Client: My target is a winged helix DNA-binding domain-containing protein from Actinomycetota: MTTEPTGSSTGDAAEHHPRHTLDEVIHSPVRLSVVAALSGVEKADFKTLRDTIELSDPTLSKQLTVLEAAGYVEISKERSGRRARTWVRLTGAGRAALGAHLDALRAIADLRLPPTSPPGA

The starting nanobody is: QVQLQESGGGLVQAGGSLRLSCTTSGFTRPPYAMSWFRQAPGEEREFVGAIYLITDYTDYADSVKGRFTISRDNAKNTFYLQMNSLKTEDTAVYYCAAGAPDDDDDVTEEGYSYWGQGTQVTVSS

A model of the two together, with the target as the first chain:
């Protein structure tokens, strides 16, 4: 005798469409560009990052504030004599989140519709 | 609950100085910018200046450059507008505003989400 203690059969893997695993923080053209640029380096200064992704200071500042609040970037300020530099690095959590987000995008792009039936009607 | 409270407004003679304060509370996440705006009777609200907190850079409207300075005191959760060489044209209600990093705002300066009640500055000739 088998009861149904496992809930509904195999379909119980929940809503499985890959869009539900997208990261809303990273799913922004600007924030995706920021985290992707950072993923290729140990750290970047604010001006280099700004110029590379072609943002204004207010826009990059806003986007970094969102990413920092999510734990995806770390901001450090360095003062050496007259110079003040703002450094940005992708955290381990940010790097993992970027990878998972890209996997979700790939899964969305790869999803196929089931075959149309009946094809010869 | 985010609150912004301006203080320090008043009556001052042309050529004089005044310092406005904006005390903040209730932020669960830091804003990306703190800004001052002003509005004279019958006119549209006008940008005065901002400090962008990631870099601590300040920016000012051309009409106030060299006369006004924005600073902050993190220990007091307070932002300041130091106004020097005041002119009668500077007469207005001054508002402190914060650009909070929420998901619904555009990345423009018009995305300031939090505003104080305003403080009156009157510059007499």
């Amino acid at each position: 005798m088998t009861t149904e203690p496992t809930g509904s059969s195999t379909g119980d893997a929940a809503e499985h469409h890959p869009r539900h695993t997208l990261d809303e923080v990273i799913h922004s053209p600007v924030r995706l560009s920021v985290v992707a640029a950072l993923s290729g380096v140990e750290k970047a200064d604010f001006k280099t990052l700004r110029d590379t992704i072609e943002l204004s200071d207010p826009t990059l500042s806003k986007q970094l504030t969102v990413l920092e609040a999510a734990g995806y970037v770390e901001i450090s300020k360095e003062r050496s004599g007259r110079r003040a530099r703002t450094w940005v690095r992708l955290t381990g959590a940010g790097r993992a989140a970027l990878g998972a987000h890209l996997d979700a995008l790939r899964a969305i792009a790869d999803l196929r519709l089931p075959p149309t039936s009946p094809p010869g009607a | 609950q985010v609150q912004l409270q301006e203080s320090g407004g008043g009556l001052v003679q042309a050529g004089g100085s005044l310092r406005l304060s904006c005390t903040t509370s209730g932020f669960t996440r830091p804003p990306y910018a703190m800004s001052w705006f002003r509005q004279a009777p019958g006119e549209e609200r006008e940008f005065v200046g901002a400090i962008y907190l990631i870099t601590d850079y300040t920016d000012y409207a051309d009409s106030v450059k060299g006369r006004f300075t924005i600073s902050r005191d993190n220990a007091k959760n307070t932002f300041y507008l130091q106004m020097n060489s005041l002119k009668t044209e500077d007469t207005a209600v001054y508002y402190c505003a914060a650009g909070a990093p929420d998901d619904d705002d555009d990345v423009t300066e018009e995305g300031y989400s939090y505003w104080g009640q305003g403080t009156q500055v009157t510059v007499s000739s």

How does it sit?

Consultant: The structures and outcomes here are computed, not measured. Numbering runs sequentially along each chain, without an antibody scheme.

In CDR2, Ile54 nestles among target Phe46, Ser61, Leu64 and Ile75, Thr55 meets target Phe46 and Thr86, and Tyr52 rests on target Pro58. Binder Asp56 forms a salt bridge with target Lys77, although framework Arg72 puts a like charge nearby. In CDR1, Tyr32 lies against target Lys62 and Thr65, and Arg29 against target Ala69. CDR3 reaches target Lys62, Thr65 and Val66.

Client: What does Tyr32Phe + Thr55Ser + Asp104Asn + Gly111Ser do to the binder?

Consultant: Predicted affinity increases, and this becomes the running best. Phe32 keeps tyrosine's contacts. Ser55 stays on target Phe46, trading Thr86 packing for a hydrogen bond to target Ser61. Positions 104 and 111, previously without steady partners, now hydrogen-bond to target Lys62, and bonds to target Thr59 and Thr86 appear elsewhere. The added polar contacts may explain the gain, but no single mutation can be credited.

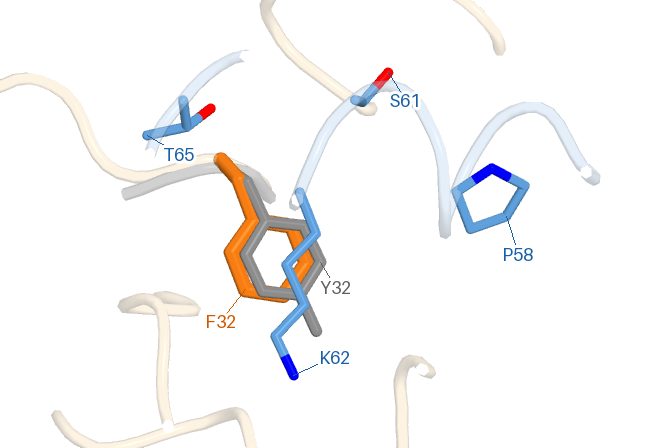
Tyr32Phe, with the old side chain gray, the new one orange, and target Pro58, Ser61, Lys62 and Thr65 blue. Dashes in these pictures mark polar contacts in a single prediction; only those that persist from model to model count as bonds in the text.

Client: And Ser55Arg + Asp56Leu + Asp102Asn?

Consultant: It ranks far lower, with no reliable binding pose. In the running best, binder Asp56 and Asp102 pair with target Lys77 and Lys62. Removing both charges while adding an arginine probably suits this lysine-bearing surface poorly.

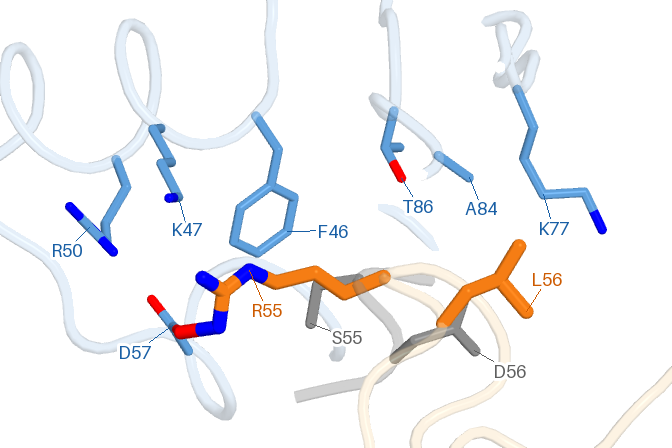
Ser55Arg and Asp56Leu with target Phe46, Lys77 and Thr86.

Client: How about Ile54Gln + Asp56Glu + Asp102Ile + Asp106Ile?

Consultant: Predicted affinity falls sharply, and the binder cannot be placed with confidence. Glutamine brings a polar group to Ile54's largely hydrophobic site. The new isoleucines cannot reproduce Asp102's salt bridge to target Lys62 or Asp106's hydrogen bond to target Thr59. Any of these could contribute.

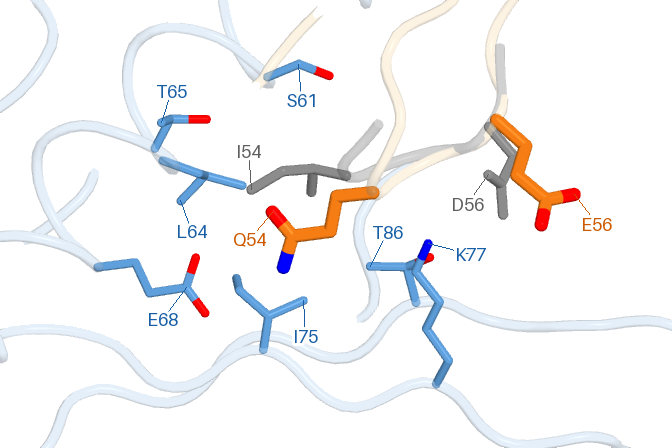
Ile54Gln and Asp56Glu laid onto the earlier design's pose, with target Leu64, Ile75 and Lys77.

Client: What about Arg29Ser + Gly99Ala + Ala100Val?

Consultant: This variant ranks higher and becomes the running best. Ser29 gives up arginine's contact with target Ala69, while binder positions 99 and 100 have no steady target contact before or after. The contacts do not explain the gain.

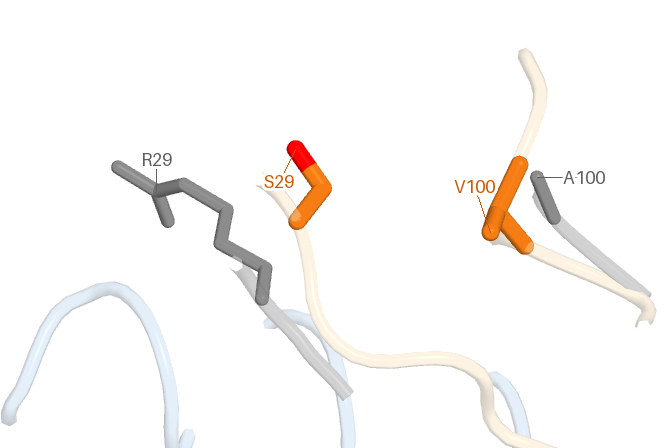
Arg29Ser and Ala100Val, with the old binder laid onto the new pose and no target residue close enough to draw.

Client: What happens with Phe32Asp + Asp102Tyr + Asp105Thr?

Consultant: Predicted affinity decreases greatly, and no dependable pose emerges. The binder loses the ring lying against target Lys62 and Thr65, the charge pairing with that lysine, and an aspartate that met target Val30 and Gln63. Disrupting packing and charge together is a plausible cause.

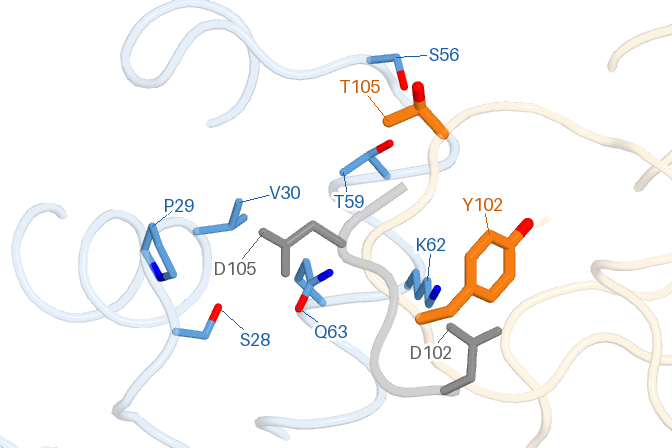
Asp105Thr and Asp102Tyr laid onto the earlier design's pose, with target Val30, Lys62 and Gln63.

Client: And Pro31Ile + Tyr112Phe + Ser113Gly?

Consultant: Predicted affinity rises, so all three mutations join the running best. Ile31 only grazes target Thr65, as proline did, and binder positions 112 and 113 still have no steady partner. The contacts offer no explanation.

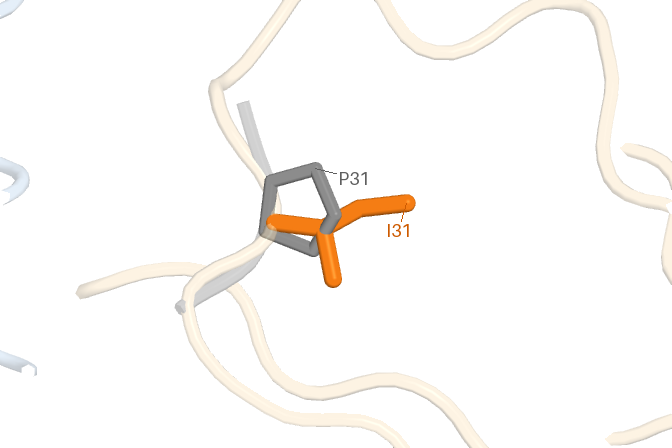
Pro31Ile, with no target residue close enough to draw.

Client: How does Phe32Asn + Ser55Gln + Asp102Gln fare?

Consultant: It ranks far lower. Asn32 still meets target Lys62 and Thr65, and Gln55 adds hydrogen bonds to target Asp57 and Ser61. However, Gln102 loses the salt bridge to target Lys62, binder Asn104 loses its bond there, and binder Asp105 shifts from target Val30 and Gln63 to that lysine. The new bonds apparently cannot offset the lost ring, lost charge and rearranged CDR3 contacts.

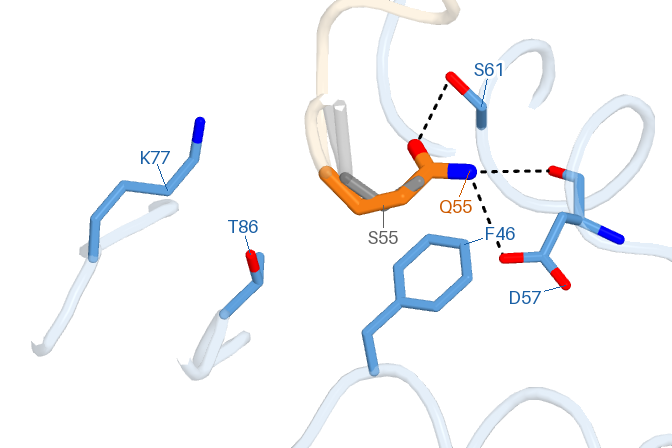
Ser55Gln with target Phe46, Asp57 and Ser61.

Client: What about Tyr52Lys + Tyr57Phe + Pro101Asn?

Consultant: Predicted affinity falls steeply, leaving the pose uncertain. Both binder tyrosines rested on target Pro58, and Pro101 on target Lys62 and Val66. Phe57 keeps a ring, but lysine and asparagine may be poor substitutes against the nonpolar parts of that surface.

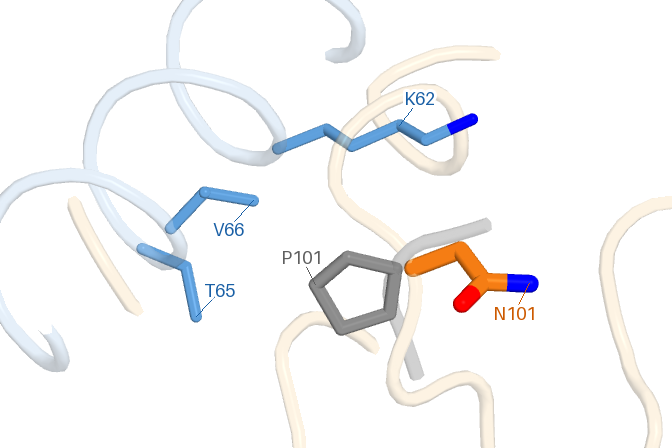
Pro101Asn laid onto the earlier design's pose, with target Lys62, Thr65 and Val66.

Client: And Ile54Gln + Ser55Thr + Tyr57Asn + Asn104Asp?

Consultant: This variant ranks much lower. Gln54 gains hydrogen bonds to target Thr65 and Glu68 but loses Phe46, Leu64 and the backbone bond to Lys77. Binder Asn57 hydrogen-bonds to target Asp57 but leaves Pro58. Thr55 adds contact with target Thr86, and Asp104 keeps the backbone bond to target Lys62. Exchanging hydrophobic packing for polar contacts seems unfavorable here.

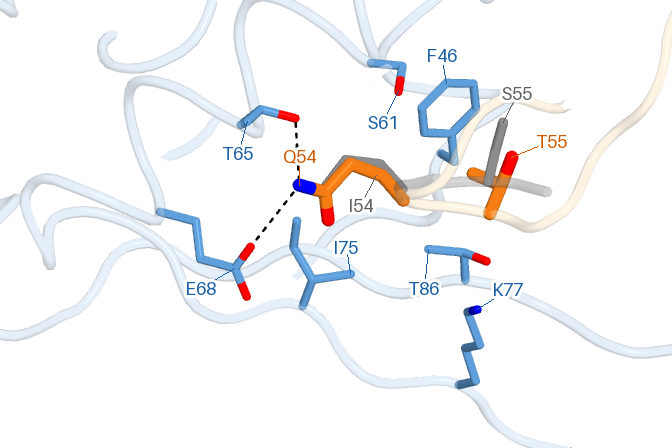
Ile54Gln and Ser55Thr with target Phe46, Thr65, Glu68 and Thr86.

Client: What does Pro30Tyr + Tyr52Val + Leu53Thr do?

Consultant: Predicted affinity decreases markedly. Binder position 30 moves from target Thr65 to Ala69, and Val52 touches target Asp57 and Ser61 as well as Pro58. Thr53 loses the backbone bond to target Lys77, and binder Tyr57 leaves target Pro58. This suggests that CDR2 settles less favorably despite the new contacts.

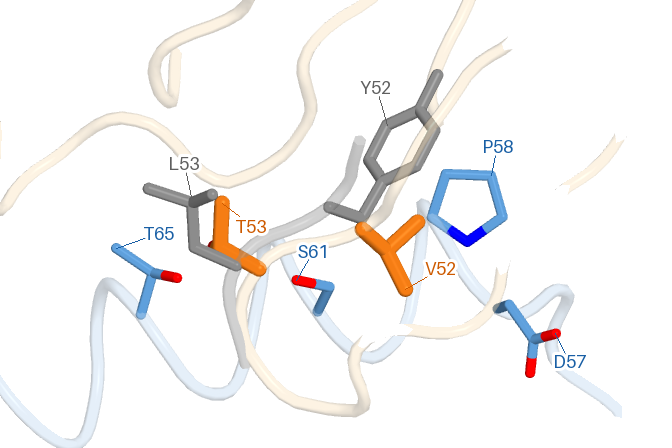
Tyr52Val and Leu53Thr with target Asp57, Pro58, Ser61 and Thr65.

Client: How about Tyr52His + Leu53Ile + Ile54Pro + Tyr57Leu?

Consultant: It ranks far lower than the running best. His52 retains contact with target Pro58, but Ile53 loses the backbone bond to target Lys77, and Pro54 no longer reaches target Phe46. Leu57 moves from target Asp57 and Pro58 to Phe46 and Lys47. Side-chain shape probably matters in this loop as well as hydrophobicity.

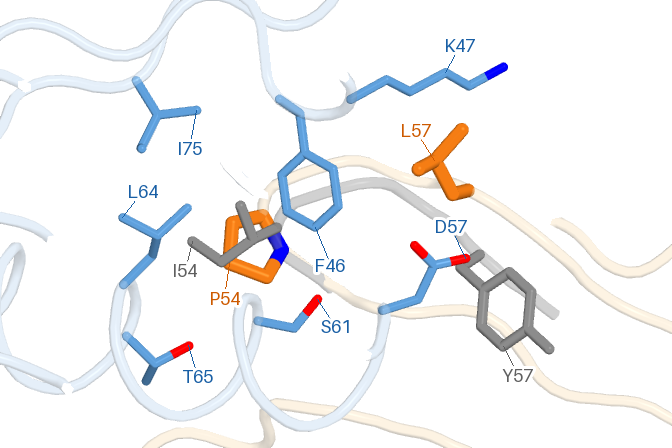
Ile54Pro and Tyr57Leu with target Phe46, Lys47, Leu64 and Ile75.

Client: And Phe32Gln + Asp105Tyr + Asp106Ser?

Consultant: There is a large fall in predicted affinity, with no trustworthy pose. Binder Phe32 and Asp106 both contacted target Lys62, while Asp105 met target Val30 and Gln63. Losing an aromatic ring and two negative charges around that lysine could be responsible.

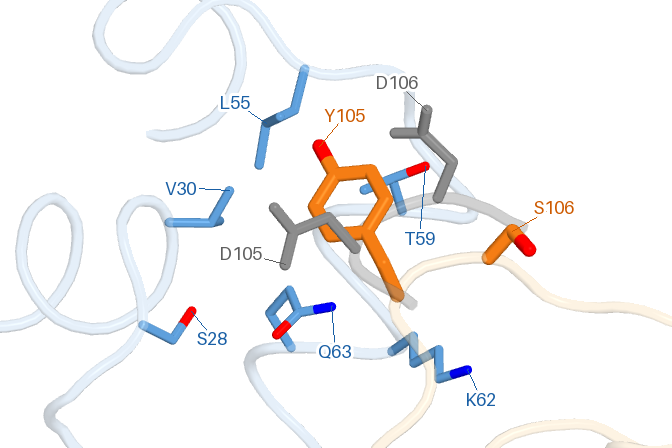
Asp105Tyr and Asp106Ser with target Val30, Thr59, Lys62 and Gln63.

Client: What about Phe32Tyr + Asp106Glu + Glu110Ser + Gly113Ser?

Consultant: Predicted affinity is about level, so the running best stays. Tyr32 packs against target Lys62 and Thr65 as phenylalanine does, and Glu106 preserves both the charge and the backbone bond to that lysine. Binder positions 110 and 113 make no steady target contact in either form.

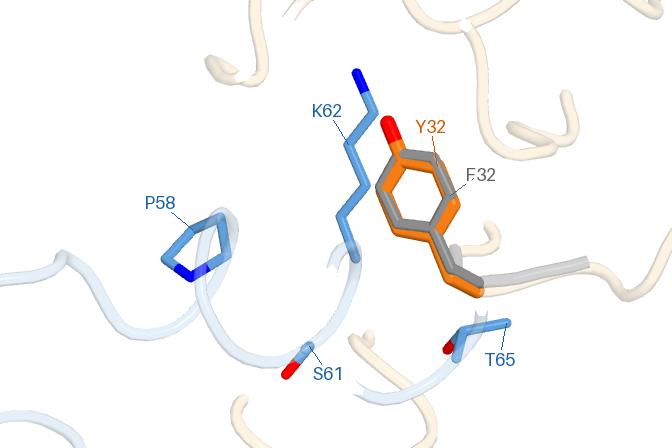
Phe32Tyr with target Pro58, Ser61, Lys62 and Thr65.

Client: How does Tyr52Gly + Ser55Asp + Asp102Ser compare?

Consultant: It ranks much lower. Gly52 has no side chain to cover target Pro58, and Ser102 offers target Lys62 a hydrogen bond in place of a salt bridge. Asp55 gains a hydrogen bond to target Thr86, but binder Leu53 loses its backbone bond to target Lys77. The losses presumably outweigh that addition.

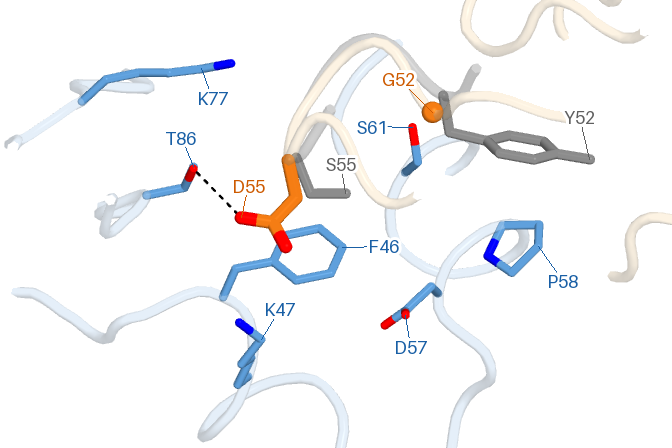
Ser55Asp and Tyr52Gly with target Phe46, Pro58, Ser61 and Thr86.

Client: And Ile31Leu + Ile54Ser + Asn104Thr + Asp106His?

Consultant: Predicted affinity falls heavily, and the binder's placement is unresolved. Serine is probably too small and polar to replace Ile54 among target Phe46, Leu64 and Ile75. Ile31 made little contact, but Asn104 and Asp106 both had backbone bonds to target Lys62, so their replacement may also matter.

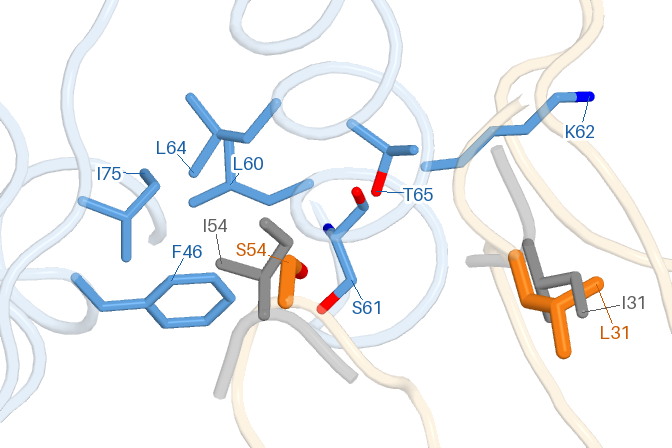
Ile54Ser and Ile31Leu laid onto the earlier design's pose, with target Phe46, Leu64, Thr65 and Ile75.

Client: What happens with Ser55Leu + Asn104Asp + Asp105Thr + Val107Trp?

Consultant: The variant ranks far lower. Leu55 extends to target Asp57 and Thr86, while binder Tyr57 loses its packing and binder Leu53 its backbone bond. Asp104 stays bonded to target Lys62, but Trp107 leaves that lysine, and Thr105 only brushes target Val30 and Gln63. The bulkier side chains may displace their neighbors.

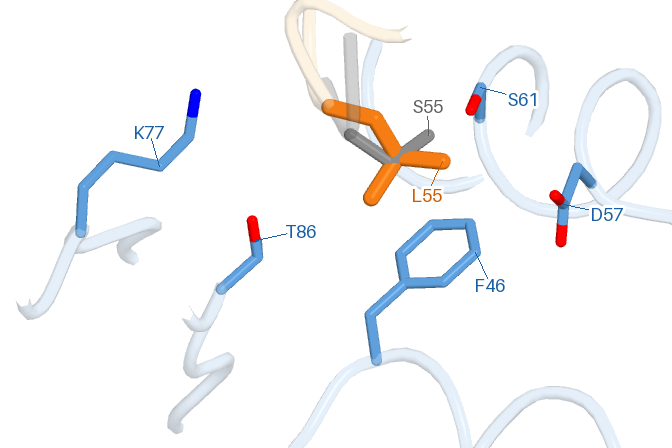
Ser55Leu with target Phe46, Asp57 and Thr86.

Client: How about Phe32Tyr + Glu110Ser + Gly113Ser?

Consultant: It ranks about the same, and the running best is kept. Tyr32 again preserves packing on target Lys62 and Thr65, and binder positions 110 and 113 remain without steady partners. The earlier variant that also carried Asp106Glu ranks similarly, suggesting that either acidic residue serves there.

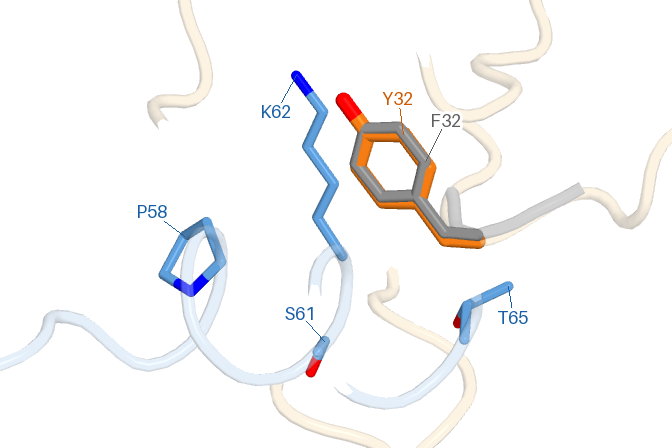
Phe32Tyr beside target Pro58, Ser61, Lys62 and Thr65.

Client: Which design is best overall?

Consultant: The one carrying Arg29Ser + Pro31Ile + Tyr32Phe + Thr55Ser + Gly99Ala + Ala100Val + Asp104Asn + Gly111Ser + Tyr112Phe + Ser113Gly. It ranks far higher than the start and has a confidently predicted interface.

Its sequence is: QVQLQESGGGLVQAGGSLRLSCTTSGFTSPIFAMSWFRQAPGEEREFVGAIYLISDYTDYADSVKGRFTISRDNAKNTFYLQMNSLKTEDTAVYYCAAAVPDDNDDVTEESFGYWGQGTQVTVSS

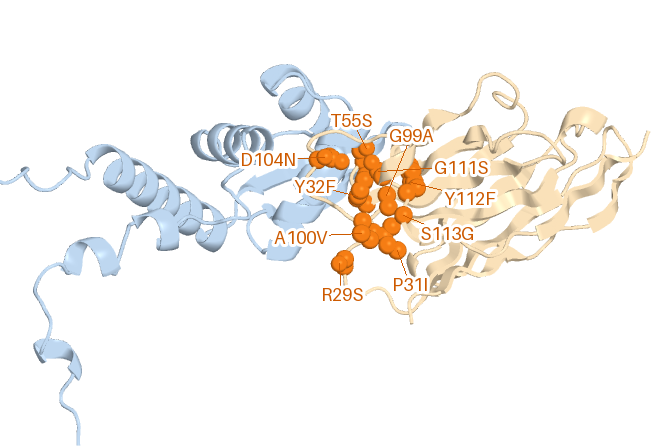
The whole final complex, with the target pale blue, the binder pale orange, and side chains that differ from the start as orange spheres.

Client: What does this target want from a binder?

Consultant: Because the mutations come in groups, preferences at single positions are inferences. In CDR2, the predictions favor hydrophobic Ile54 against target Phe46, Leu64 and Ile75, with a small Ser55 beside it. They favor binder Tyr52 and Tyr57 over target Pro58, and both Leu53's backbone bond and Asp56's negative charge at target Lys77.

Around target Lys62, they favor an aromatic ring at binder position 32, either phenylalanine or tyrosine, and a salt bridge from Asp102. The rest of that CDR3 stretch supplies packing through Pro101 and Val107, and backbone bonds through Asn104, Asp105 and an acidic residue at 106.

They disfavor polar residues or proline at binder position 54, bulky residues at 55, loss of the rings at 32, 52 or 57, and removal of the charges facing the target's lysines. New hydrogen bonds are not predicted to compensate when that packing or charge pairing is lost.